# Fitting a minibinder to a MerR family regulator

The target, a MerR HTH family regulatory protein from Bacteroidota (possibly one domain of it): MEHQNYILVSHYCERTHIPNTFIEALNEYGLIRFQQVETGIYILDEEIPEIERFDRLYNDLGINLEGLDALNHMLGKLRAMENEMNLLRNRLRLYE

The starting minibinder, 87 residues long: MSEELKEKLKKEFKKAAPPNLPPEEFAKNSIDFLKKYAKSELAKLLVKQLEEEVKKAPEEGLKNIAKIYFALAQESSDFMQDYKESQ

Structure prediction before any mutation:
Amino acid sequence: MEHQNYILVSHYCERTHIPNTFIEALNEYGLIRFQQVETGIYILDEEIPEIERFDRLYNDLGINLEGLDALNHMLGKLRAMENEMNLLRNRLRLYE
Amino acid sequence: MSEELKEKLKKEFKKAAPPNLPPEEFAKNSIDFLKKYAKSELAKLLVKQLEEEVKKAPEEGLKNIAKIYFALAQESSDFMQDYKESQ
Repeated sequence: MEHQNYILVSHYCERTHIPNTFIEALNEYGLIRFQQVETGIYILDEEIPEIERFDRLYNDLGINLEGLDALNHMLGKLRAMENEMNLLRNRLRLYE
Repeated sequence: MSEELKEKLKKEFKKAAPPNLPPEEFAKNSIDFLKKYAKSELAKLLVKQLEEEVKKAPEEGLKNIAKIYFALAQESSDFMQDYKESQ
């Protein structure tokens, strides 16, 4: 049975030294989702790569939270465009 | 794409567009940097979109816009392949 789908945010932040306030701000902007229960705040294990990417963009490139939000929306559009171009390329090969 | 390749690109970007540049120079250097590597159609589209946004944006927004498009380029498989092939 999979018990590692969720990670307690306080333990994660202690281990990684990412501030709790940063995780909370990401959630307030809708960039990650967490679940708050009586024992604390939990995040899905699958969200960890995104949290760490946002942390690097924020600290290394200096992109603020508003910019991360804009970037996240634009990444979705970029990936949709990439998928559409690959489908077109594959269809052209079929006619050659 | 490897994290090593993305890190190498980021180091080059910081040299081409140092964070202390005036906003207009930062945006100009960012555009020139991305143009240098953009060969594929999607990569060129990203650069074109950056140019359009820089034309419209107020001065105080130019650095943020340029940083966002650099991050988009890092996440673009087409752009990163262009960069890899230039190495």

The site is mostly helical. Target Leu57, Leu61, Leu71, Met74, Leu75, Leu78, Met81 and Met85 form a long hydrophobic surface. Asp60 and the loop from Gly62 to Asn64 lie toward one end, Glu82 and Arg89 toward the other.

All structures and binding outcomes here are computed predictions, with no experiment behind them. Each mutant is made from the best design so far, called the baseline, and compared with it.

## Charged residues around the hydrophobic surface

Problem: Does Glu75 to Asp, in binder helix 4, make this binder stickier to the target?

Solution: No, it is predicted to be less sticky. Binder Glu75 rests against target Leu75 and forms a salt bridge with Arg79, while the mutant cannot be placed reliably on the target. Asp keeps the charge but is one carbon shorter, which suggests that reach matters.

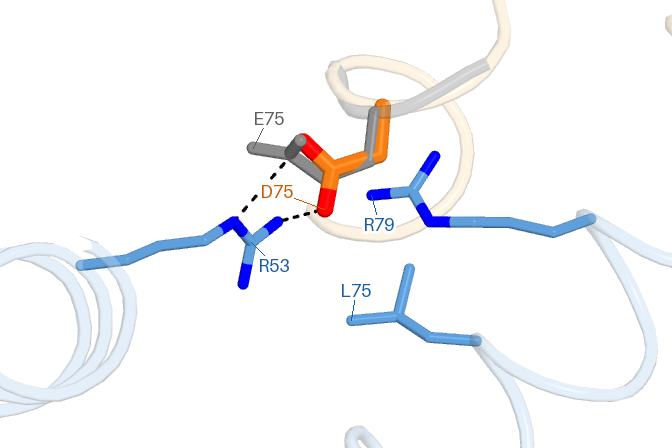
Binder Glu75 to Asp, with the old side chain gray, the new one orange, and target Arg53, Leu75 and Arg79 blue. Each close-up shows one of several predicted models, with close polar atoms joined by dashes; a bond that most other predictions lack is treated as absent in the text.

Problem: What impact do Lys10 to Leu in binder helix 1 and Ala73 to Phe in helix 4 together have on binding strength?

Solution: Predicted binding strength increases greatly, and this mutant becomes the baseline. Lys10 pairs with target Asp60 and lies against Leu61, whereas Leu10 only grazes Leu61. Binder position 73 makes no consistent contact either way. Elsewhere, binder Leu72 gains contact with target Leu78, and binder Asp78 nears the like-charged target Glu82. These contacts do not readily explain the gain, and neither mutation can be credited alone.

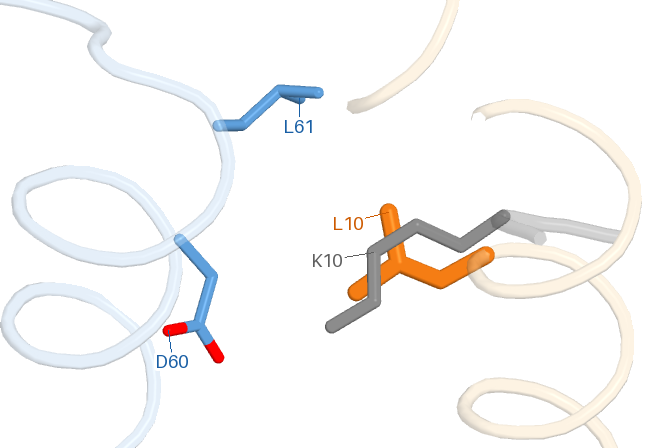
Binder Lys10 to Leu, beside target Asp60 and Leu61.

Problem: Which binds more strongly, the baseline or the mutant taking binder Glu75 to Trp?

Solution: The baseline, by a wide predicted margin. Here Glu75 touches target Arg53 and Leu75, and holds Arg79 through a salt bridge and a backbone hydrogen bond. With Trp, no dependable binding arrangement emerges. A bulky, neutral ring probably suits this arginine-flanked spot poorly.

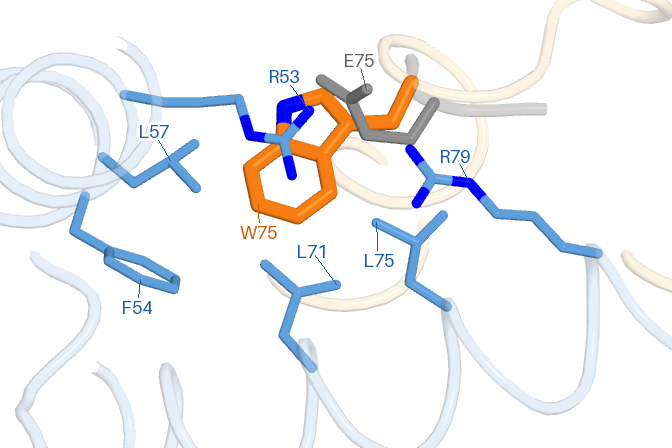
Binder Glu75 to Trp, among target Arg53, Phe54, Leu57, Leu71, Leu75 and Arg79.

Problem: On the present baseline, does binder Glu75 to Asp strengthen, weaken or preserve binding?

Solution: It weakens binding severely, by this prediction. The placement is again uncertain, so nothing can be traced in place of the contacts with target Arg53, Leu75 and Arg79. In both backgrounds, negative charge alone seems insufficient.

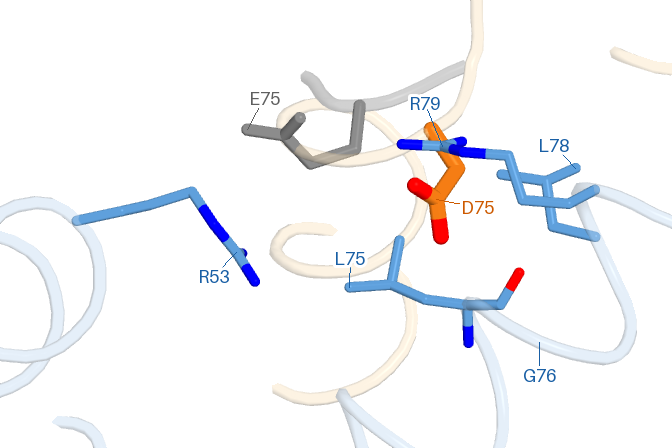
Binder Glu75 to Asp, laid onto the earlier design's pose, with target Arg53, Leu75, Leu78 and Arg79.

Problem: Does Asp78 to Glu, in binder helix 5, favour or disfavour binding?

Solution: It favours binding in the model and joins the baseline. Both residues form a salt bridge with target Arg89 and a backbone hydrogen bond to Glu82. Glu also nestles against target Glu82 and Met85, and the close approach of like charges disappears. The extra carbon plausibly adds packing while letting the acids separate.

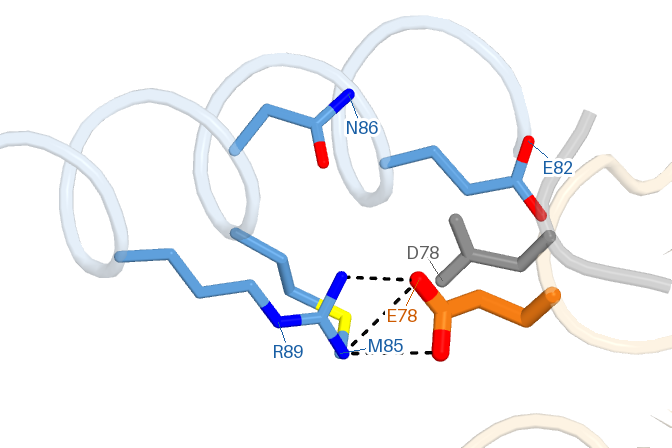
Binder Asp78 to Glu, near target Glu82, Met85, Asn86 and Arg89.

## The middle of the site and the target loop

Problem: Is Leu72 to Val, in binder helix 4, an upgrade over the baseline?

Solution: No, it is a large predicted downgrade. Leu72 spans target Leu71, Met74, Leu75 and Leu78, while Val reaches only Met74. The shorter side chain likely leaves a gap in the hydrophobic centre, which a new salt bridge between binder Glu75 and target Arg53 does not offset.

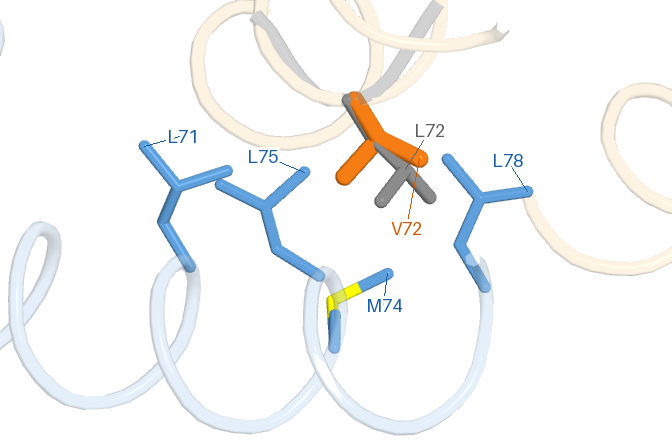
Binder Leu72 to Val, facing target Leu71, Met74, Leu75 and Leu78.

Problem: Does Asn64 to Gln, in binder helix 4, make the binder stickier?

Solution: Yes, it is modelled as stickier, and the mutation is carried forward. The binder's Asn hardly reaches the target's own Asn64. Gln lies against target Ile63 and Asn64, hydrogen bonding to the backbone of Gly62 and to both backbone and side chain of Asn64. Binder Lys14 also gains a salt bridge with target Asp60. The added length appears to bring the amide within range of the loop's exposed polar groups.

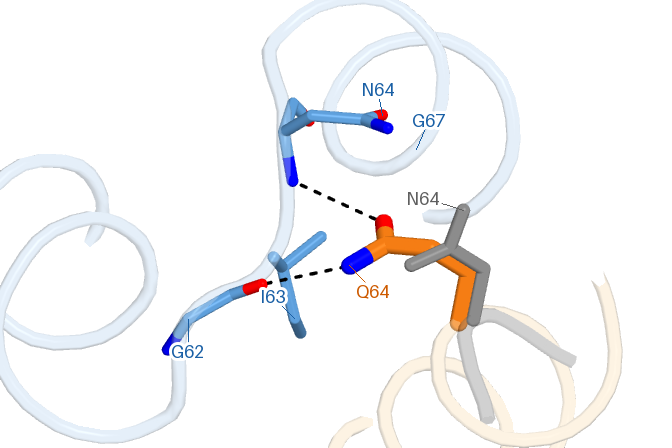
Binder Asn64 to Gln, beside target Gly62, Ile63, Asn64 and Gly67.

## Around target Glu82

Problem: How does Ser76 to Arg, in the loop after binder helix 4, affect binding strength?

Solution: Computed binding strength decreases. Ser76 touches target Leu78 and hydrogen bonds to Glu82, and Arg trades these for a salt bridge with Glu82. Binder Leu42 loses target Met81 and Glu82. Farther off, binder Glu3 pairs with target Arg56, and binder Lys14 swaps its salt bridge for a hydrogen bond to the backbone of target Asp60. The large side chain may cost more in packing than its charge returns.

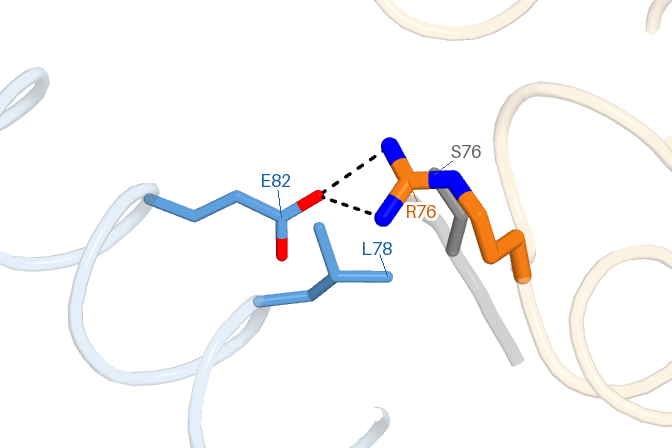
Binder Ser76 to Arg, with target Leu78 and Glu82.

Problem: Which binds more strongly, the baseline or the mutant with Ser77 to Asp in binder helix 5?

Solution: Neither; they look equivalent in the prediction, so Ser stays. Ser77 hydrogen bonds to target Glu82 through both backbone and side chain. Asp keeps only the backbone bond and sets one negative charge near another, apparently at little cost.

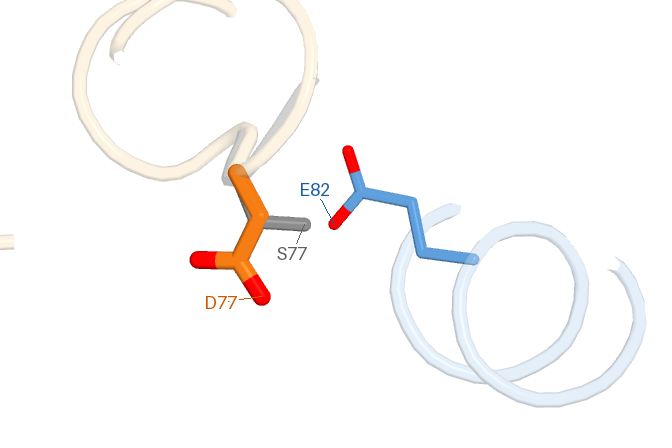
Binder Ser77 to Asp, next to target Glu82.

Problem: Is binder Ser77 to Arg expected to strengthen, weaken or preserve binding?

Solution: It is expected to preserve it, and the baseline stands. Arg retains the backbone bond to target Glu82, adds packing and a salt bridge there, and hydrogen bonds to Asn83. The extra contacts bring no clear benefit, perhaps because water competes for these polar groups.

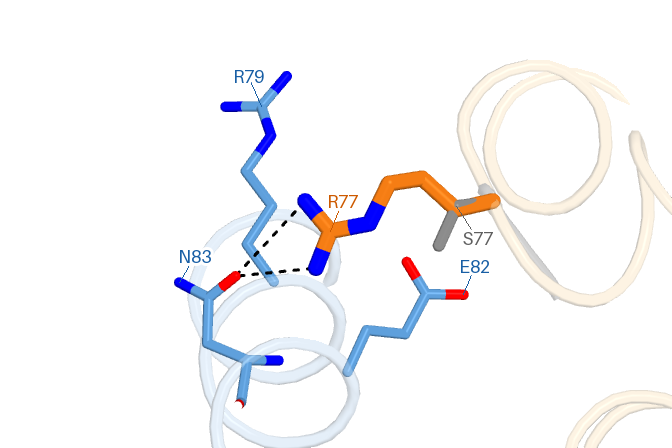
Binder Ser77 to Arg, with target Arg79, Glu82 and Asn83.

## Along binder helices 4 and 5

Problem: Do Lys67 to Glu and Ala71 to Leu, together in binder helix 4, favour or disfavour binding?

Solution: They strongly disfavour it in the model. Lys67 lies along target Leu61 and Ile63 and hydrogen bonds to the Leu61 backbone, while Glu keeps only the Leu61 packing. The new Leu retains Ala's contact with target Leu71 and adds Leu57. Binder Phe13, Lys14 and Gln64 lose their links to target Leu61, Asp60 and Gly62, respectively. Glu cannot donate the hydrogen bond and Leu may crowd the interface, but their effects are not separable here.

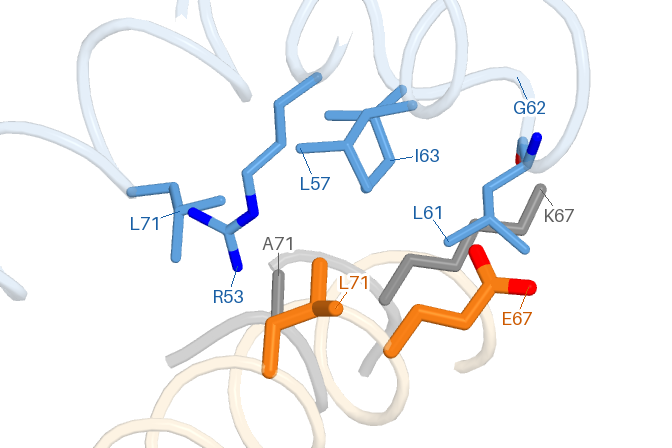
Binder Lys67 to Glu and Ala71 to Leu, near target Leu57, Leu61, Ile63 and Leu71.

Problem: Is binder Ser77 to Tyr an upgrade for binding?

Solution: No, it is a predicted sideways move and is not kept. The backbone bond to target Glu82 survives, the side-chain bond goes, and binder Ser76 loses touch with target Leu78. Every residue tried at binder position 77 keeps that backbone bond, which may explain the tolerance.

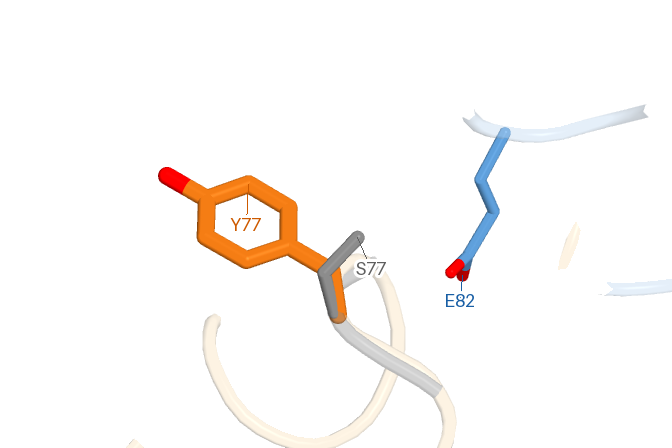
Binder Ser77 to Tyr, beside target Glu82.

Problem: Does Ile68 to Phe, in binder helix 4, make the binder stickier?

Solution: No, it is predicted to be far less sticky. Ile68 fits against target Gly67, Leu71 and Met74, and Phe exchanges Gly67 for Ala70. Binder Leu42, Tyr69 and Glu78 lose contact with target Met81, Met74 and Met85, respectively. Glycine lets a neighbouring helix come close, so a large ring here may disturb the fit along the interface.

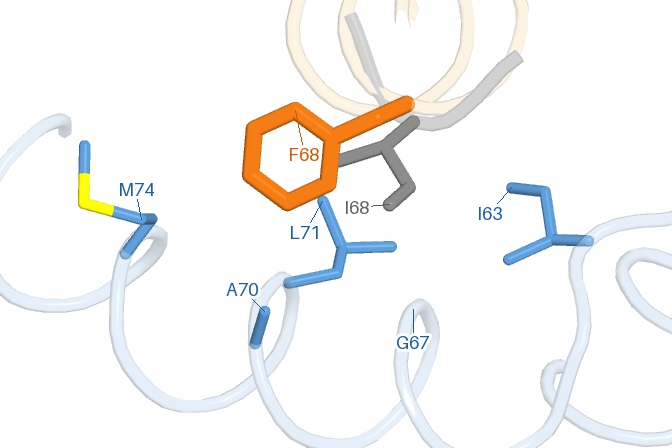
Binder Ile68 to Phe, facing target Gly67, Ala70, Leu71 and Met74.

Problem: What is the joint impact of binder Ile68 to Glu and Leu72 to Phe on binding strength?

Solution: Modelled binding strength falls sharply. The original pair covers target Gly67, Leu71, Met74, Leu75 and Leu78, whereas the mutant finds no convincing position. Burying a charge and forcing in a rigid ring are both plausible causes, and neither is tested alone.

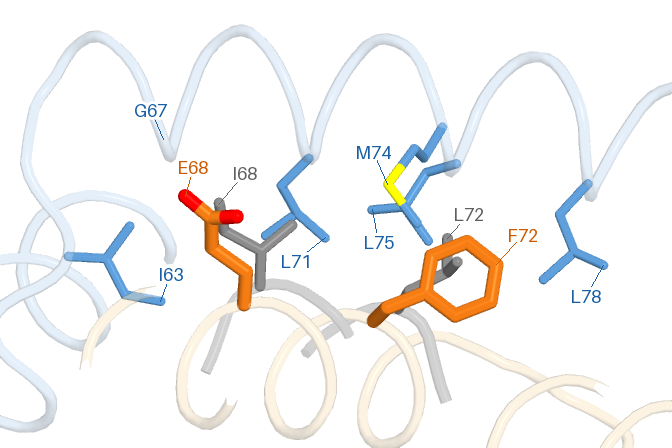
Binder Ile68 to Glu and Leu72 to Phe, with target Gly67, Leu71, Met74, Leu75 and Leu78.

## Binder helices 3 and 4

Problem: Which binds more strongly, the baseline or the mutant with Leu42 to Tyr in binder helix 3?

Solution: Neither; their predicted binding is about equal, and Leu remains. Leu42 sits against target Met81, Glu82 and Met85. Tyr keeps these contacts and extends to Leu78, suggesting that there is room for a ring but little to gain from one.

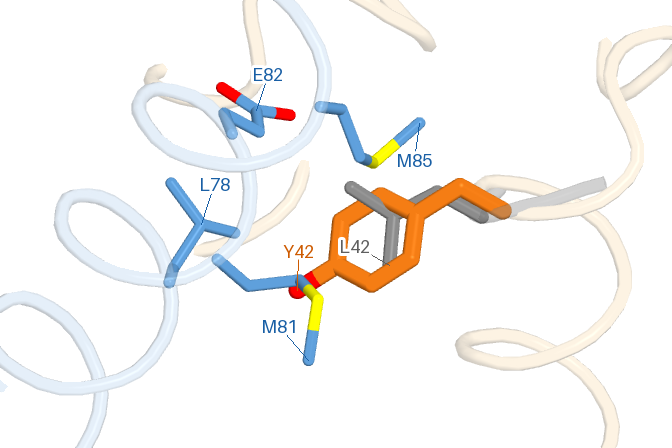
Binder Leu42 to Tyr, beside target Leu78, Met81, Glu82 and Met85.

Problem: Do binder Lys67 to Glu and Leu72 to Phe together strengthen, weaken or preserve binding?

Solution: They weaken it greatly, by this computed estimate. In the baseline, Lys67 engages target Leu61 and Ile63, and binder Leu72 covers the hydrophobic centre. The mutant complex is too uncertain for its contacts to be read. Each mutation has appeared in another unfavourable pair, but never singly, so either or both could be responsible.

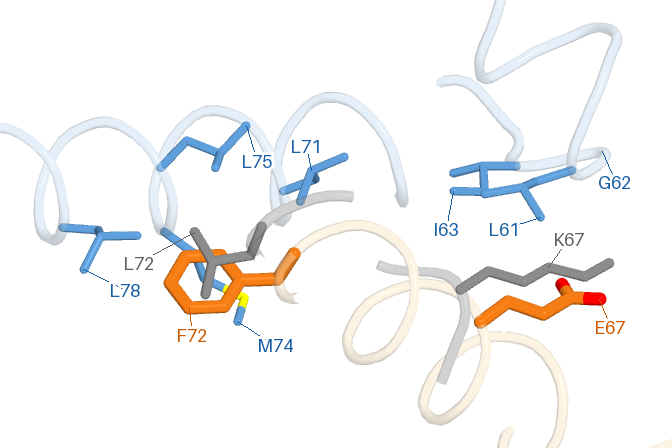
Binder Lys67 to Glu and Leu72 to Phe, among target Leu61, Ile63, Leu71, Met74, Leu75 and Leu78.

Problem: Does Glu59 to Pro, in binder helix 4, favour or disfavour binding?

Solution: It does neither in the prediction, so Glu stays. Neither residue makes lasting contact with the target. Proline often disrupts helices, but this position lies early in its helix, where proline may be easier to accommodate.

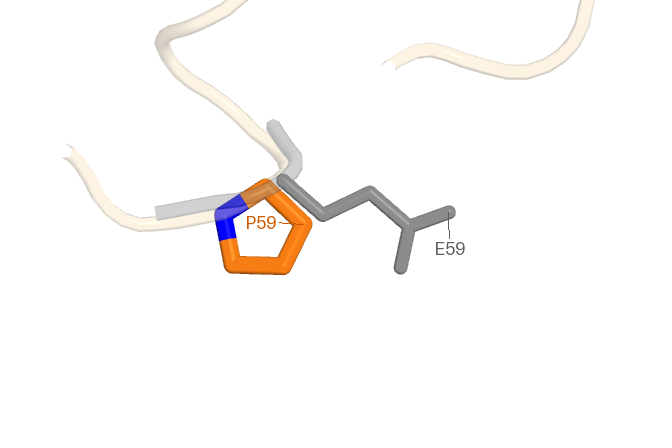
Binder Glu59 to Pro, with no target residue close enough to draw.

Problem: Is binder Leu42 to Lys an upgrade over the baseline?

Solution: No, it is a steep downgrade in predicted binding. Lys gives up target Met81 and Met85 and only brushes Glu82, forming no salt bridge. Binder Ser76 loses target Leu78, and binder Glu78 loses its packing and backbone bond with target Glu82. Since Tyr is tolerated, this patch seems to need a largely nonpolar partner.

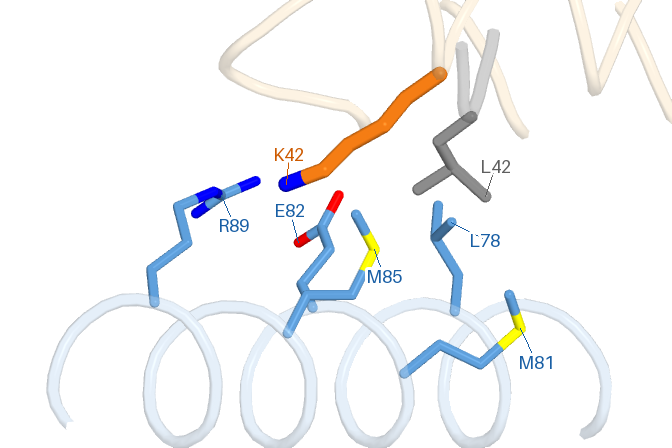
Binder Leu42 to Lys, near target Leu78, Met81, Glu82, Met85 and Arg89.

## The interface as a whole

The best design carries Lys10 to Leu, Asn64 to Gln, Ala73 to Phe and Asp78 to Glu. Its interface is modelled with confidence, and it is predicted to bind far better than the starting design.

Its sequence: MSEELKEKLLKEFKKAAPPNLPPEEFAKNSIDFLKKYAKSELAKLLVKQLEEEVKKAPEEGLKQIAKIYFALFQESSEFMQDYKESQ

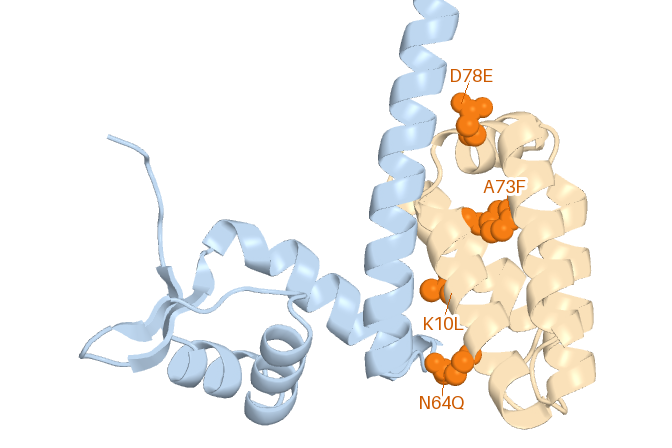
The final complex, with the target pale blue, the binder pale orange and the side chains that differ from the start as orange spheres.

The predictions favour a closely fitted aliphatic centre on binder helix 4: Ile68 against target Gly67, Leu71 and Met74, and binder Leu72 across target Leu71, Met74, Leu75 and Leu78. Binder Phe13, Tyr69, Phe70 and Ala71 add further packing, and Leu or Tyr at binder position 42 covers target Met81 and Met85.

Around that centre, they favour polar side chains with enough reach. Binder Gln64 bonds to the target loop, binder Lys67 to the backbone of target Leu61, and binder Lys14 and Glu78 pair with target Asp60 and Arg89, respectively. Binder position 75 prefers Glu to Asp or Trp, although only its contact with target Leu75 persists in the final model. Binder position 76 prefers Ser to Arg, while 77 accepts varied side chains.

The predictions argue against shrinking binder Leu72, enlarging Ile68 or placing Lys at position 42, and against the tested pairs that put Glu at 67 or 68 alongside a bulkier residue at 71 or 72. They also give no reward for simply adding positive charge near target Glu82.